Designing a nanobody against phage tail assembly chaperone G

The target was phage tail assembly chaperone G from Clostridium cadaveris.

Target sequence: MKITINNKEYKSVKMTRKYYKIYMEAFKQLENKEMYEDDDLDLMIKILVKLYDNNFTEDDINNELSVYEIVYNFMMLQENELLELNKKIEKAQKAFQKSKQ

Starting nanobody, numbered sequentially along the chain: QVQLVESGGGLVQAGGSLRLSCAVSGRTGRIGSMGWFRQAPGKEREFVATIRWMFGTTLYADSVKGRFTISRDTAKNMVFLQMNSLKIEDTALYYCAVTNKYLFYFAKNEDDYDYWGQGTQVTVSS

The two are predicted to dock like this:
Amino acid sequence: MKITINNKEYKSVKMTRKYYKIYMEAFKQLENKEMYEDDDLDLMIKILVKLYDNNFTEDDINNELSVYEIVYNFMMLQENELLELNKKIEKAQKAFQKSKQ
Amino acid sequence: QVQLVESGGGLVQAGGSLRLSCAVSGRTGRIGSMGWFRQAPGKEREFVATIRWMFGTTLYADSVKGRFTISRDTAKNMVFLQMNSLKIEDTALYYCAVTNKYLFYFAKNEDDYDYWGQGTQVTVSS
């Protein structure tokens, strides 16, 4: 997954079990909230920096991204993984059905 | 407290098209996903399509892929099902459903959904 900060594009790390655990621990604190407060945004920013391999800083995000962009990019990390998993499941299901013919 | 109202069902000839609509009212909090299910006479209710609300990401049952399109209007809290190339086997009572949970998977099962509409009948004739 990609994020743009100061007209520079960065790619997120592979969502290994290490990074998935980091993301999910943060998401669980946020999943039932109707509104995000400053501490919630701070948590999202911290996770974005980690999941982009520290290739930008919290200050870069705080100075260059809107609140909407912070939330969007945090939630999109999970959405991207779901899409990729579903593509692989569909591939495996088609291969299995083909082998039964 | 939460109400879903489907509309747009009716009688249509095979090969024809219909567009179903579903409006959500009441205090749902955020919407996580909305979906369409259907139940033919003498059959169990089955999954048709789902849409994840924030990003509009969709998933379809194999039987309707390429023929049906789920879409949303986030401003009006509405979900739609465009049904093209209708077949006699698409005849069913069509239900919309909503969950306020942001799930880590596509909501394909009835138990994933918190609130349900009353259904709208779609009848496809030869």

All structures and binding effects described here were predicted by computation, and none was measured in an experiment.

1. With R52S in CDR2 and Y105L in CDR3, the binder was predicted to underperform the starting design, which remained the incumbent. R52 had formed a salt bridge with target E79 and lain against target L82, whereas Y105 had only grazed L82. The candidate could not be placed reliably on the target. Serine is short and uncharged, so loss of the salt bridge was a plausible cause, although the mutations were not separated.

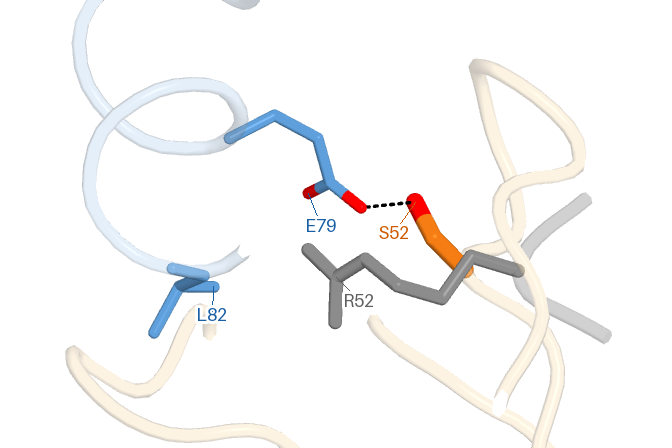
R52S beside target E79 and L82, with the old side chain in gray, the new one in orange and target residues in blue. Each close-up shows one of several predicted models, with close polar atoms joined by dashes; the description keeps to bonds found in a majority of the models.

2. The F106P change in CDR3 hurt predicted binding. The phenylalanine had rested on L82 and N86 of a target helix, and no dependable binding arrangement emerged with proline. Proline has less reach and restricts the backbone, so it may have both uncovered that surface and distorted the loop.

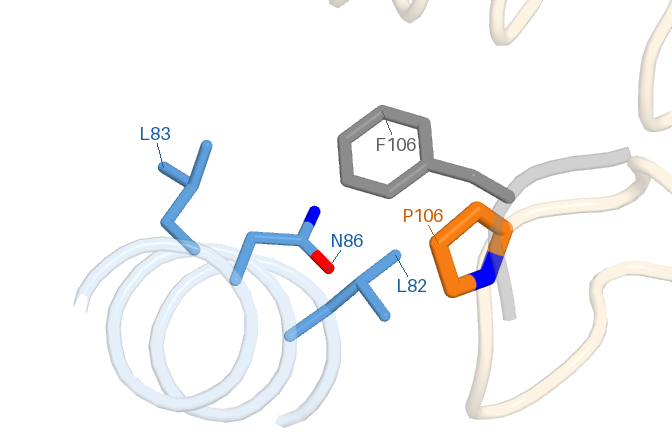
F106P with target L82, L83 and N86.

3. Against the target, the form carrying F55R and T57G in CDR2 was predicted to perform worse than the incumbent. F55 had covered target Y72, M75, M76 and E79, while T57 had hydrogen-bonded to E79 and touched target L83. The new complex was uncertain. Placing a charge over a largely hydrophobic patch and removing the threonine hydroxyl could each have contributed.

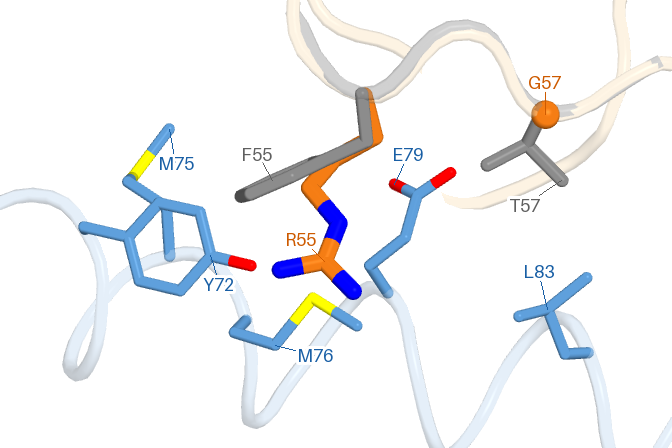
F55R and T57G laid onto the earlier design's pose, near target Y72, M75, M76, E79 and L83.

4. Incorporating Y102S in CDR3 was expected to reduce affinity. The tyrosine had nestled against target F27, M75 and Q78 and made a hydrogen bond to target E79. The candidate had no well-defined position on the target. Serine kept a hydroxyl but was probably too short to fill the space left by the ring.

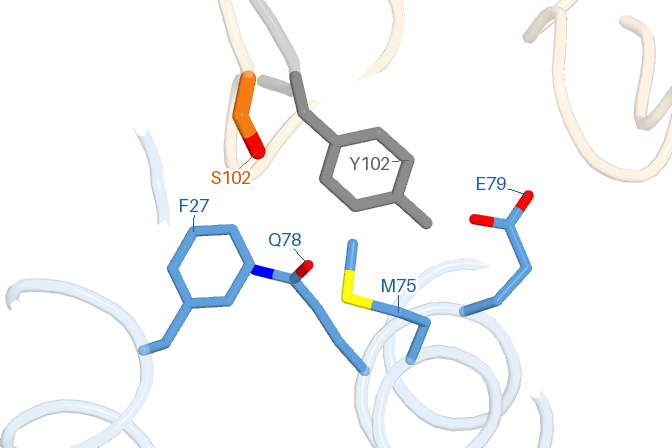
Y102S laid onto the earlier design's pose, near target F27, M75, Q78 and E79.

5. Owing to F104W and Y105L in CDR3, the modelled complex weakened. F104 had contacted target M24, F27 and Q78, and Y105 had lain at the fringe of target L82. The larger indole may have fitted poorly, or the loop may have depended on its tyrosine. Without a trustworthy structure, these explanations could not be distinguished.

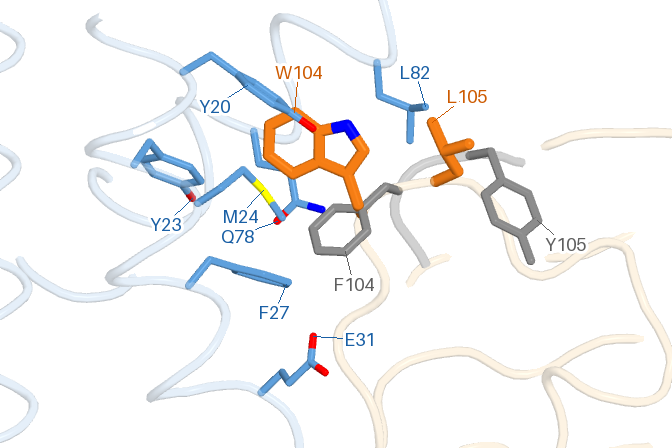
F104W and Y105L among target residues including M24, F27, Q78 and L82.

6. With Y102W and F104N in place in CDR3, the binder was predicted to outperform the incumbent, and both mutations were carried forward. W102 kept contact with target F27 and M75 but gave up target Q78 and the hydrogen bond to E79. N104 retained target M24 and F27 and also lost Q78. These contacts did not explain the gain. A broader ring paired with a smaller neighbor may have fitted better around F27, but neither mutation could be credited alone.

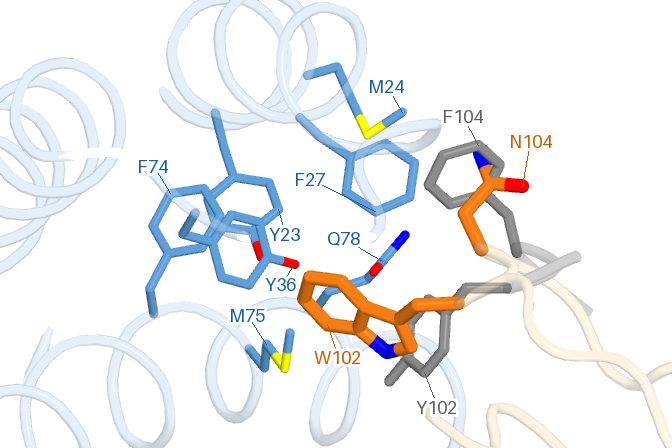
Y102W and F104N among target residues including M24, F27, F74, M75 and Q78.

7. The T57V change in CDR2 was predicted to hurt binding. T57 had hydrogen-bonded to target E79, and the valine candidate could not be positioned with confidence. Valine is nearly the same size as threonine but has a methyl in place of the hydroxyl, which suggested that the hydrogen bond mattered.

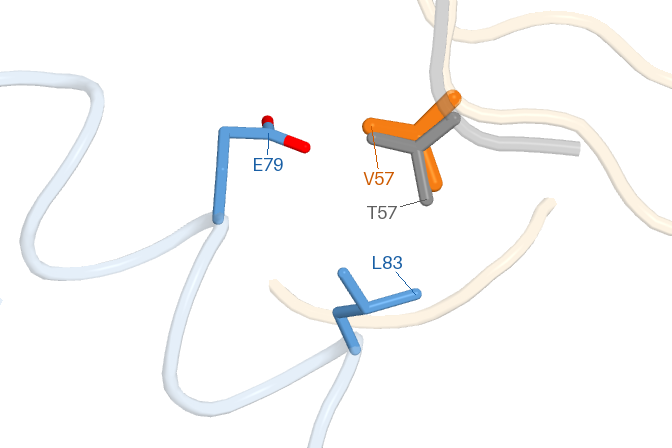
T57V with target E79 and L83.

8. Against the target, the form with N104L and Y105I in CDR3 performed far worse than the incumbent in the prediction. N104 had sat against target M24 and F27, while Y105 had scarcely reached target L82. No reliable complex was obtained, and the old contacts did not account for so large a loss. The two aliphatic replacements may have altered the shape of the loop.

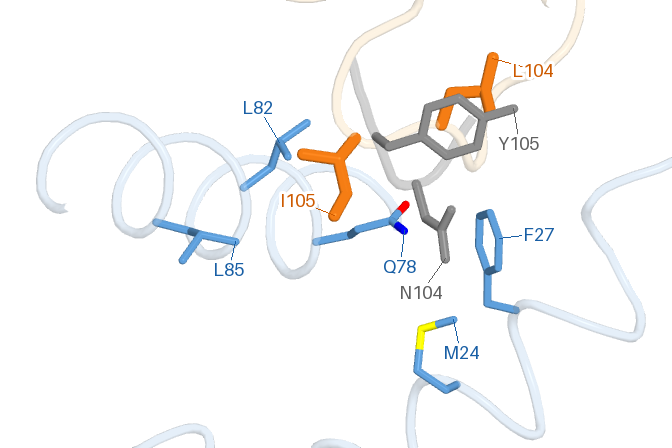
N104L and Y105I laid onto the earlier design's pose, near target M24, F27, Q78, L82 and L85.

9. Incorporating R30G in CDR1 and L103I in CDR3 lowered the computed affinity. In the incumbent, R30 had hydrogen-bonded to the backbone of target K33 and to target Y36, against which it also lay. Glycine made no lasting contact with this loop. I103, like the leucine, only brushed target F27 and Q78, so the missing arginine seemed the likelier cause. A new contact between binder K101 and target N32 did not compensate.

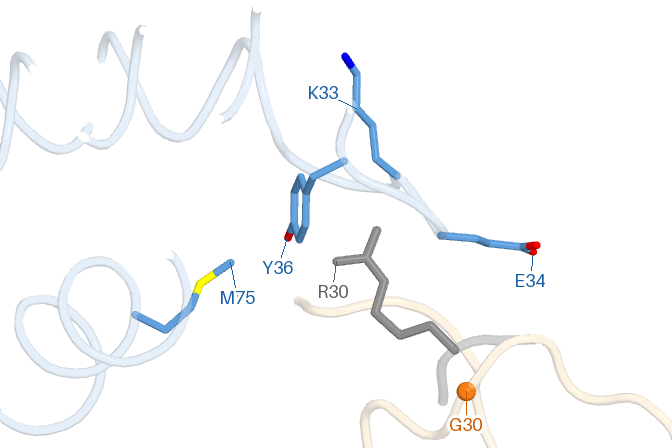
R30G with target K33, E34, Y36 and M75.

10. Owing to R30I in CDR1 and W102L in CDR3, the complex was predicted to weaken. I30 lost the arginine's hold on target K33 and Y36. L102 kept target M75 but exchanged F27 for Y36. Binder M54 gained contact with target Y68 and V71, and binder T57 rested against target E79, but these additions apparently did not offset the lost hydrogen bonds, the lost aromatic contact, or both.

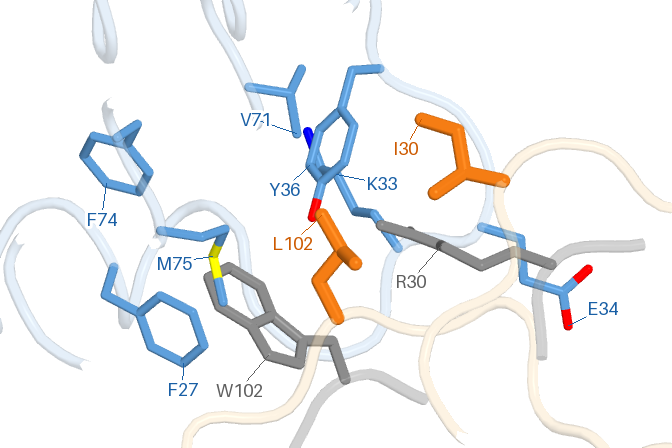
W102L and R30I among target residues including F27, K33, Y36 and M75.

11. With L103D and Y105F in place in CDR3, the binder was predicted to fall far short of the incumbent. Both original residues had been peripheral, L103 near target F27 and Q78 and Y105 near target L82, so their contacts did not explain the result. No convincing bound structure was found. An aspartate may have been costly near a hydrophobic surface, or the tyrosine hydroxyl may have supported the loop.

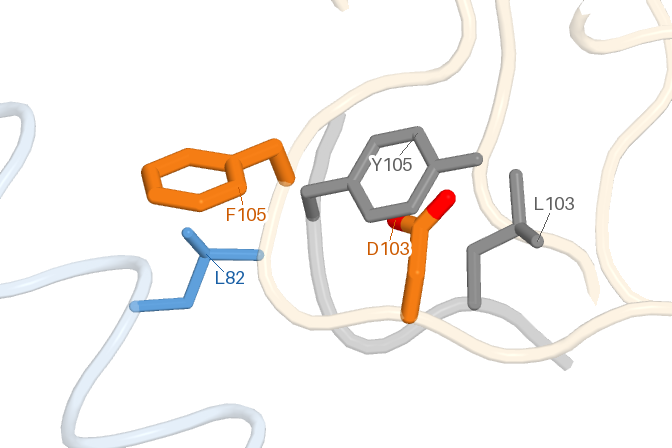
L103D and Y105F with target L82.

12. The combined F55V and L59W change in CDR2 helped predicted binding, and this candidate became the incumbent. V55 kept contact with target M75, M76 and E79 but lost Y72. Whereas L59 had hardly reached target N86 and E90, W59 spread across target L83, N86, K87 and E90 and hydrogen-bonded to E90. Binder M54 also gained target Y68 and V71, although binder D62 came close to the like charge of E90. The indole, with its broad face and NH donor, was a plausible source of the gain, but it was not tested alone.

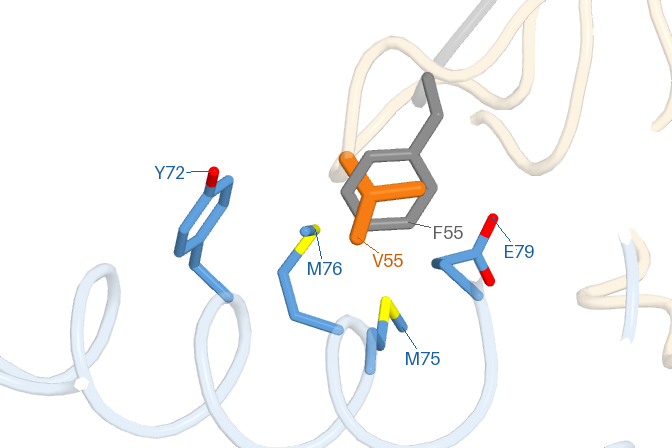
F55V with target Y72, M75, M76 and E79.

13. Against the target, the F106L form was predicted to perform better than the incumbent and replaced it. This CDR3 leucine retained target L82 and N86 but gave up the phenylalanine's contact with L83. Elsewhere, binder T57 met target L83, binder V55 reached target Y72, and binder R27 formed a salt bridge with target E34. A smaller side chain that was still hydrophobic, and left the backbone free, may have let the other loops settle more closely.

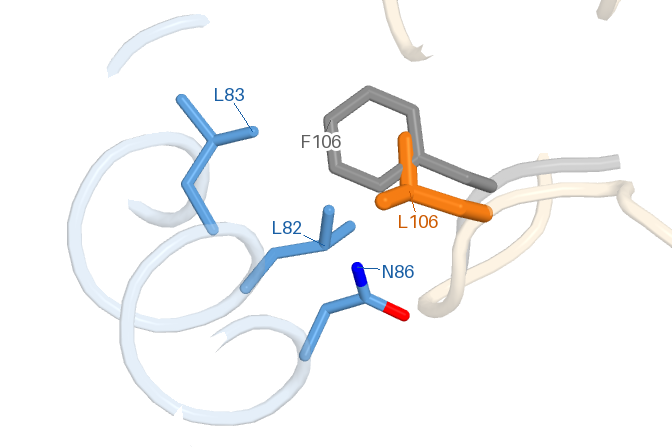
F106L with target L82, L83 and N86.

14. Incorporating R27H and R30Y in CDR1 was expected to reduce affinity. H27 lost the salt bridge to target E34 and found no stable partner. Y30 leaned on target E34 and M75 instead of hydrogen-bonding to K33 and Y36, and binder M54 lost target V71. This target loop appeared to favor long, positively charged hydrogen-bond donors over rings, though the share of each arginine was unresolved.

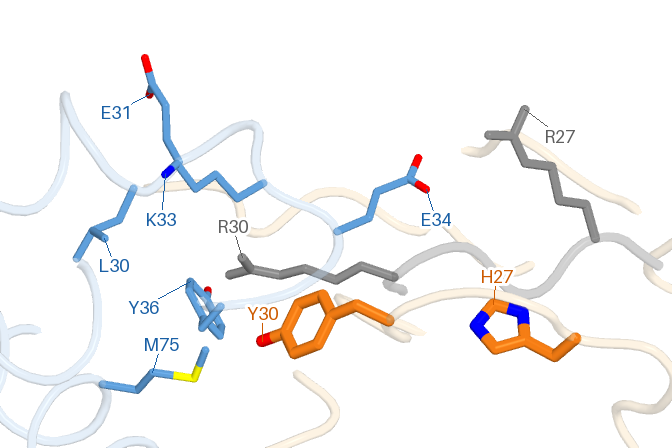
R30Y and R27H among target residues including K33, E34, Y36 and M75.

15. Owing to L106D in CDR3, the modelled complex weakened greatly. The leucine had covered target L82 and N86, and with aspartate the binder's placement became uncertain. Burying a carboxylate against L82 would strip it of water without supplying a countercharge. Together with the proline and phenylalanine results, this suggested a preference for a medium-sized hydrophobic side chain.

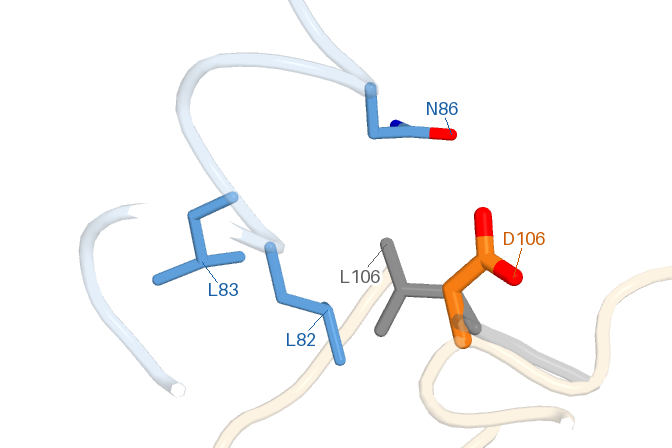
L106D laid onto the earlier design's pose, near target L82, L83 and N86.

16. With T57V in CDR2 and K108Y in CDR3, the binder was predicted to underperform the incumbent by a wide margin. V57 touched target E79 and L83 but could not make the hydrogen bond to E79. K108 had hydrogen-bonded to target N86 and formed a salt bridge with target E90, whereas Y108 merely skimmed N86. Binder W59 also lost its hold on E90, including the hydrogen bond. The large loss probably reflected disruption at both glutamates at once.

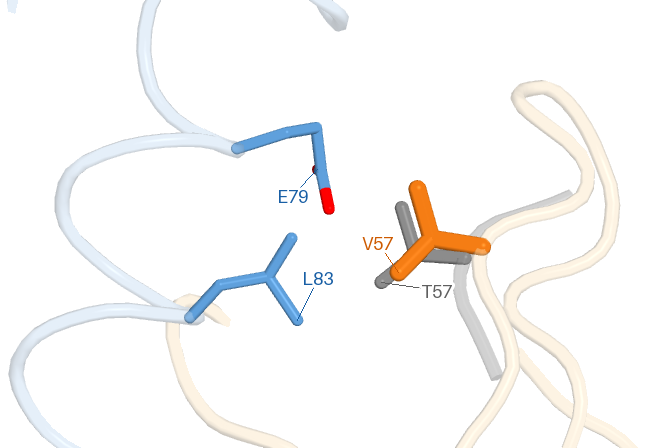
T57V beside target E79 and L83.

17. The L103H change in CDR3 was about neutral for predicted binding, and the incumbent was retained. Histidine, like leucine, made only glancing contact with target F27 and Q78. The side chain here seemed to contribute little directly, though tolerance of histidine did not imply tolerance of every polar or charged residue.

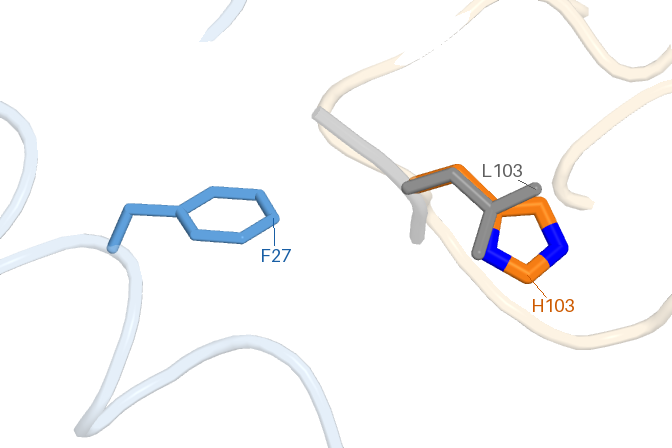
L103H with target F27.

18. Against the target, the K108N form was predicted to perform worse than the incumbent. This CDR3 asparagine kept neither the hydrogen bond to target N86 nor the salt bridge to target E90. K65 of the binder's framework paired with E90 instead, but binder R27 lost target E34 and binder L106 lost target L82. Polarity alone thus seemed insufficient without the reach and charge of lysine.

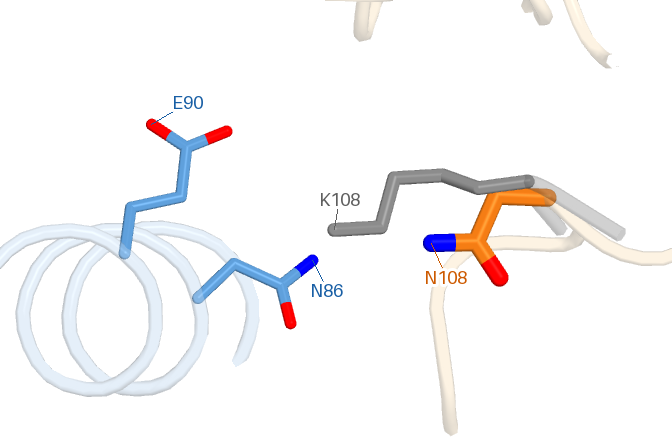
K108N with target N86 and E90.

19. Incorporating N104L in CDR3 reduced the predicted affinity. Leucine kept the asparagine's contacts with target M24 and F27 and added Q78, so lost contact was not the explanation. Asparagine may have better suited the loop's conformation or its exposure to water, despite the hydrophobic target residues beside it.

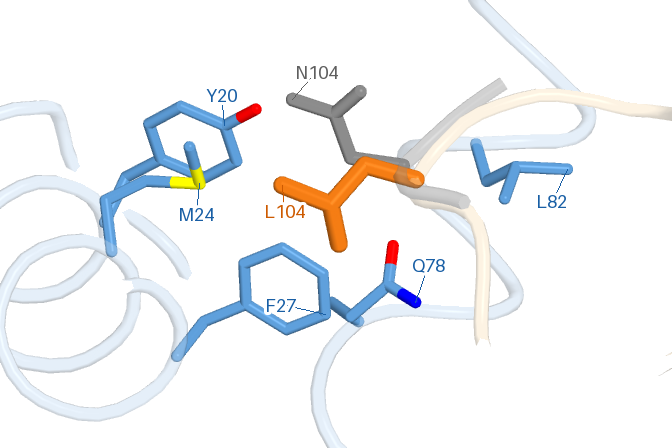
N104L with target Y20, M24, F27, Q78 and L82.

The best design overall was candidate 13, which carried F55V, L59W, Y102W, F104N and F106L. It was predicted to bind far better than the starting nanobody, and its interface was modelled with confidence.

Final sequence: QVQLVESGGGLVQAGGSLRLSCAVSGRTGRIGSMGWFRQAPGKEREFVATIRWMVGTTWYADSVKGRFTISRDTAKNMVFLQMNSLKIEDTALYYCAVTNKWLNYLAKNEDDYDYWGQGTQVTVSS

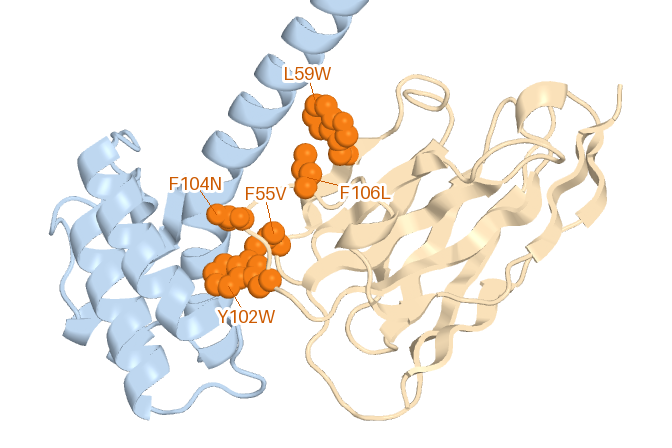
The whole final complex, with the target in pale blue, the binder in pale orange and side chains that differ from the start as orange spheres.

The predictions favored a binder that covered the hydrophobic faces of the target's helices with side chains of suitable size. In CDR3, these were a large aromatic, W102, against target F27, F74 and M75; a small polar residue, N104, beside target M24 and F27; and an aliphatic residue, L106, on target L82 and N86. In CDR2, M54 and V55 together covered target Y68, V71, Y72, M75 and M76, while W59 lay along the target helix from L83 to E90. The gains involving W102, V55 and W59 were seen only in paired mutations.

The predictions also favored polar partners for the target's glutamates and loop. Binder R52 and the hydroxyl of T57 engaged target E79, while binder K108 and W59 engaged target E90. The CDR1 arginines, R27 and R30, held the target loop at K33, E34 and Y36. Framework D62 formed a salt bridge with target K94, which may have offset its closeness to E90.

The clearest binder changes to avoid, each predicted to be harmful alone, were serine at 102, leucine at 104, proline or aspartate at 106, valine at 57 and asparagine at 108. Every candidate that replaced R27, R30, R52 or Y105 also fared worse, although always with a second mutation present, so even the peripheral Y105 seemed best retained. Extra bulk or extra contact did not by itself improve predicted binding.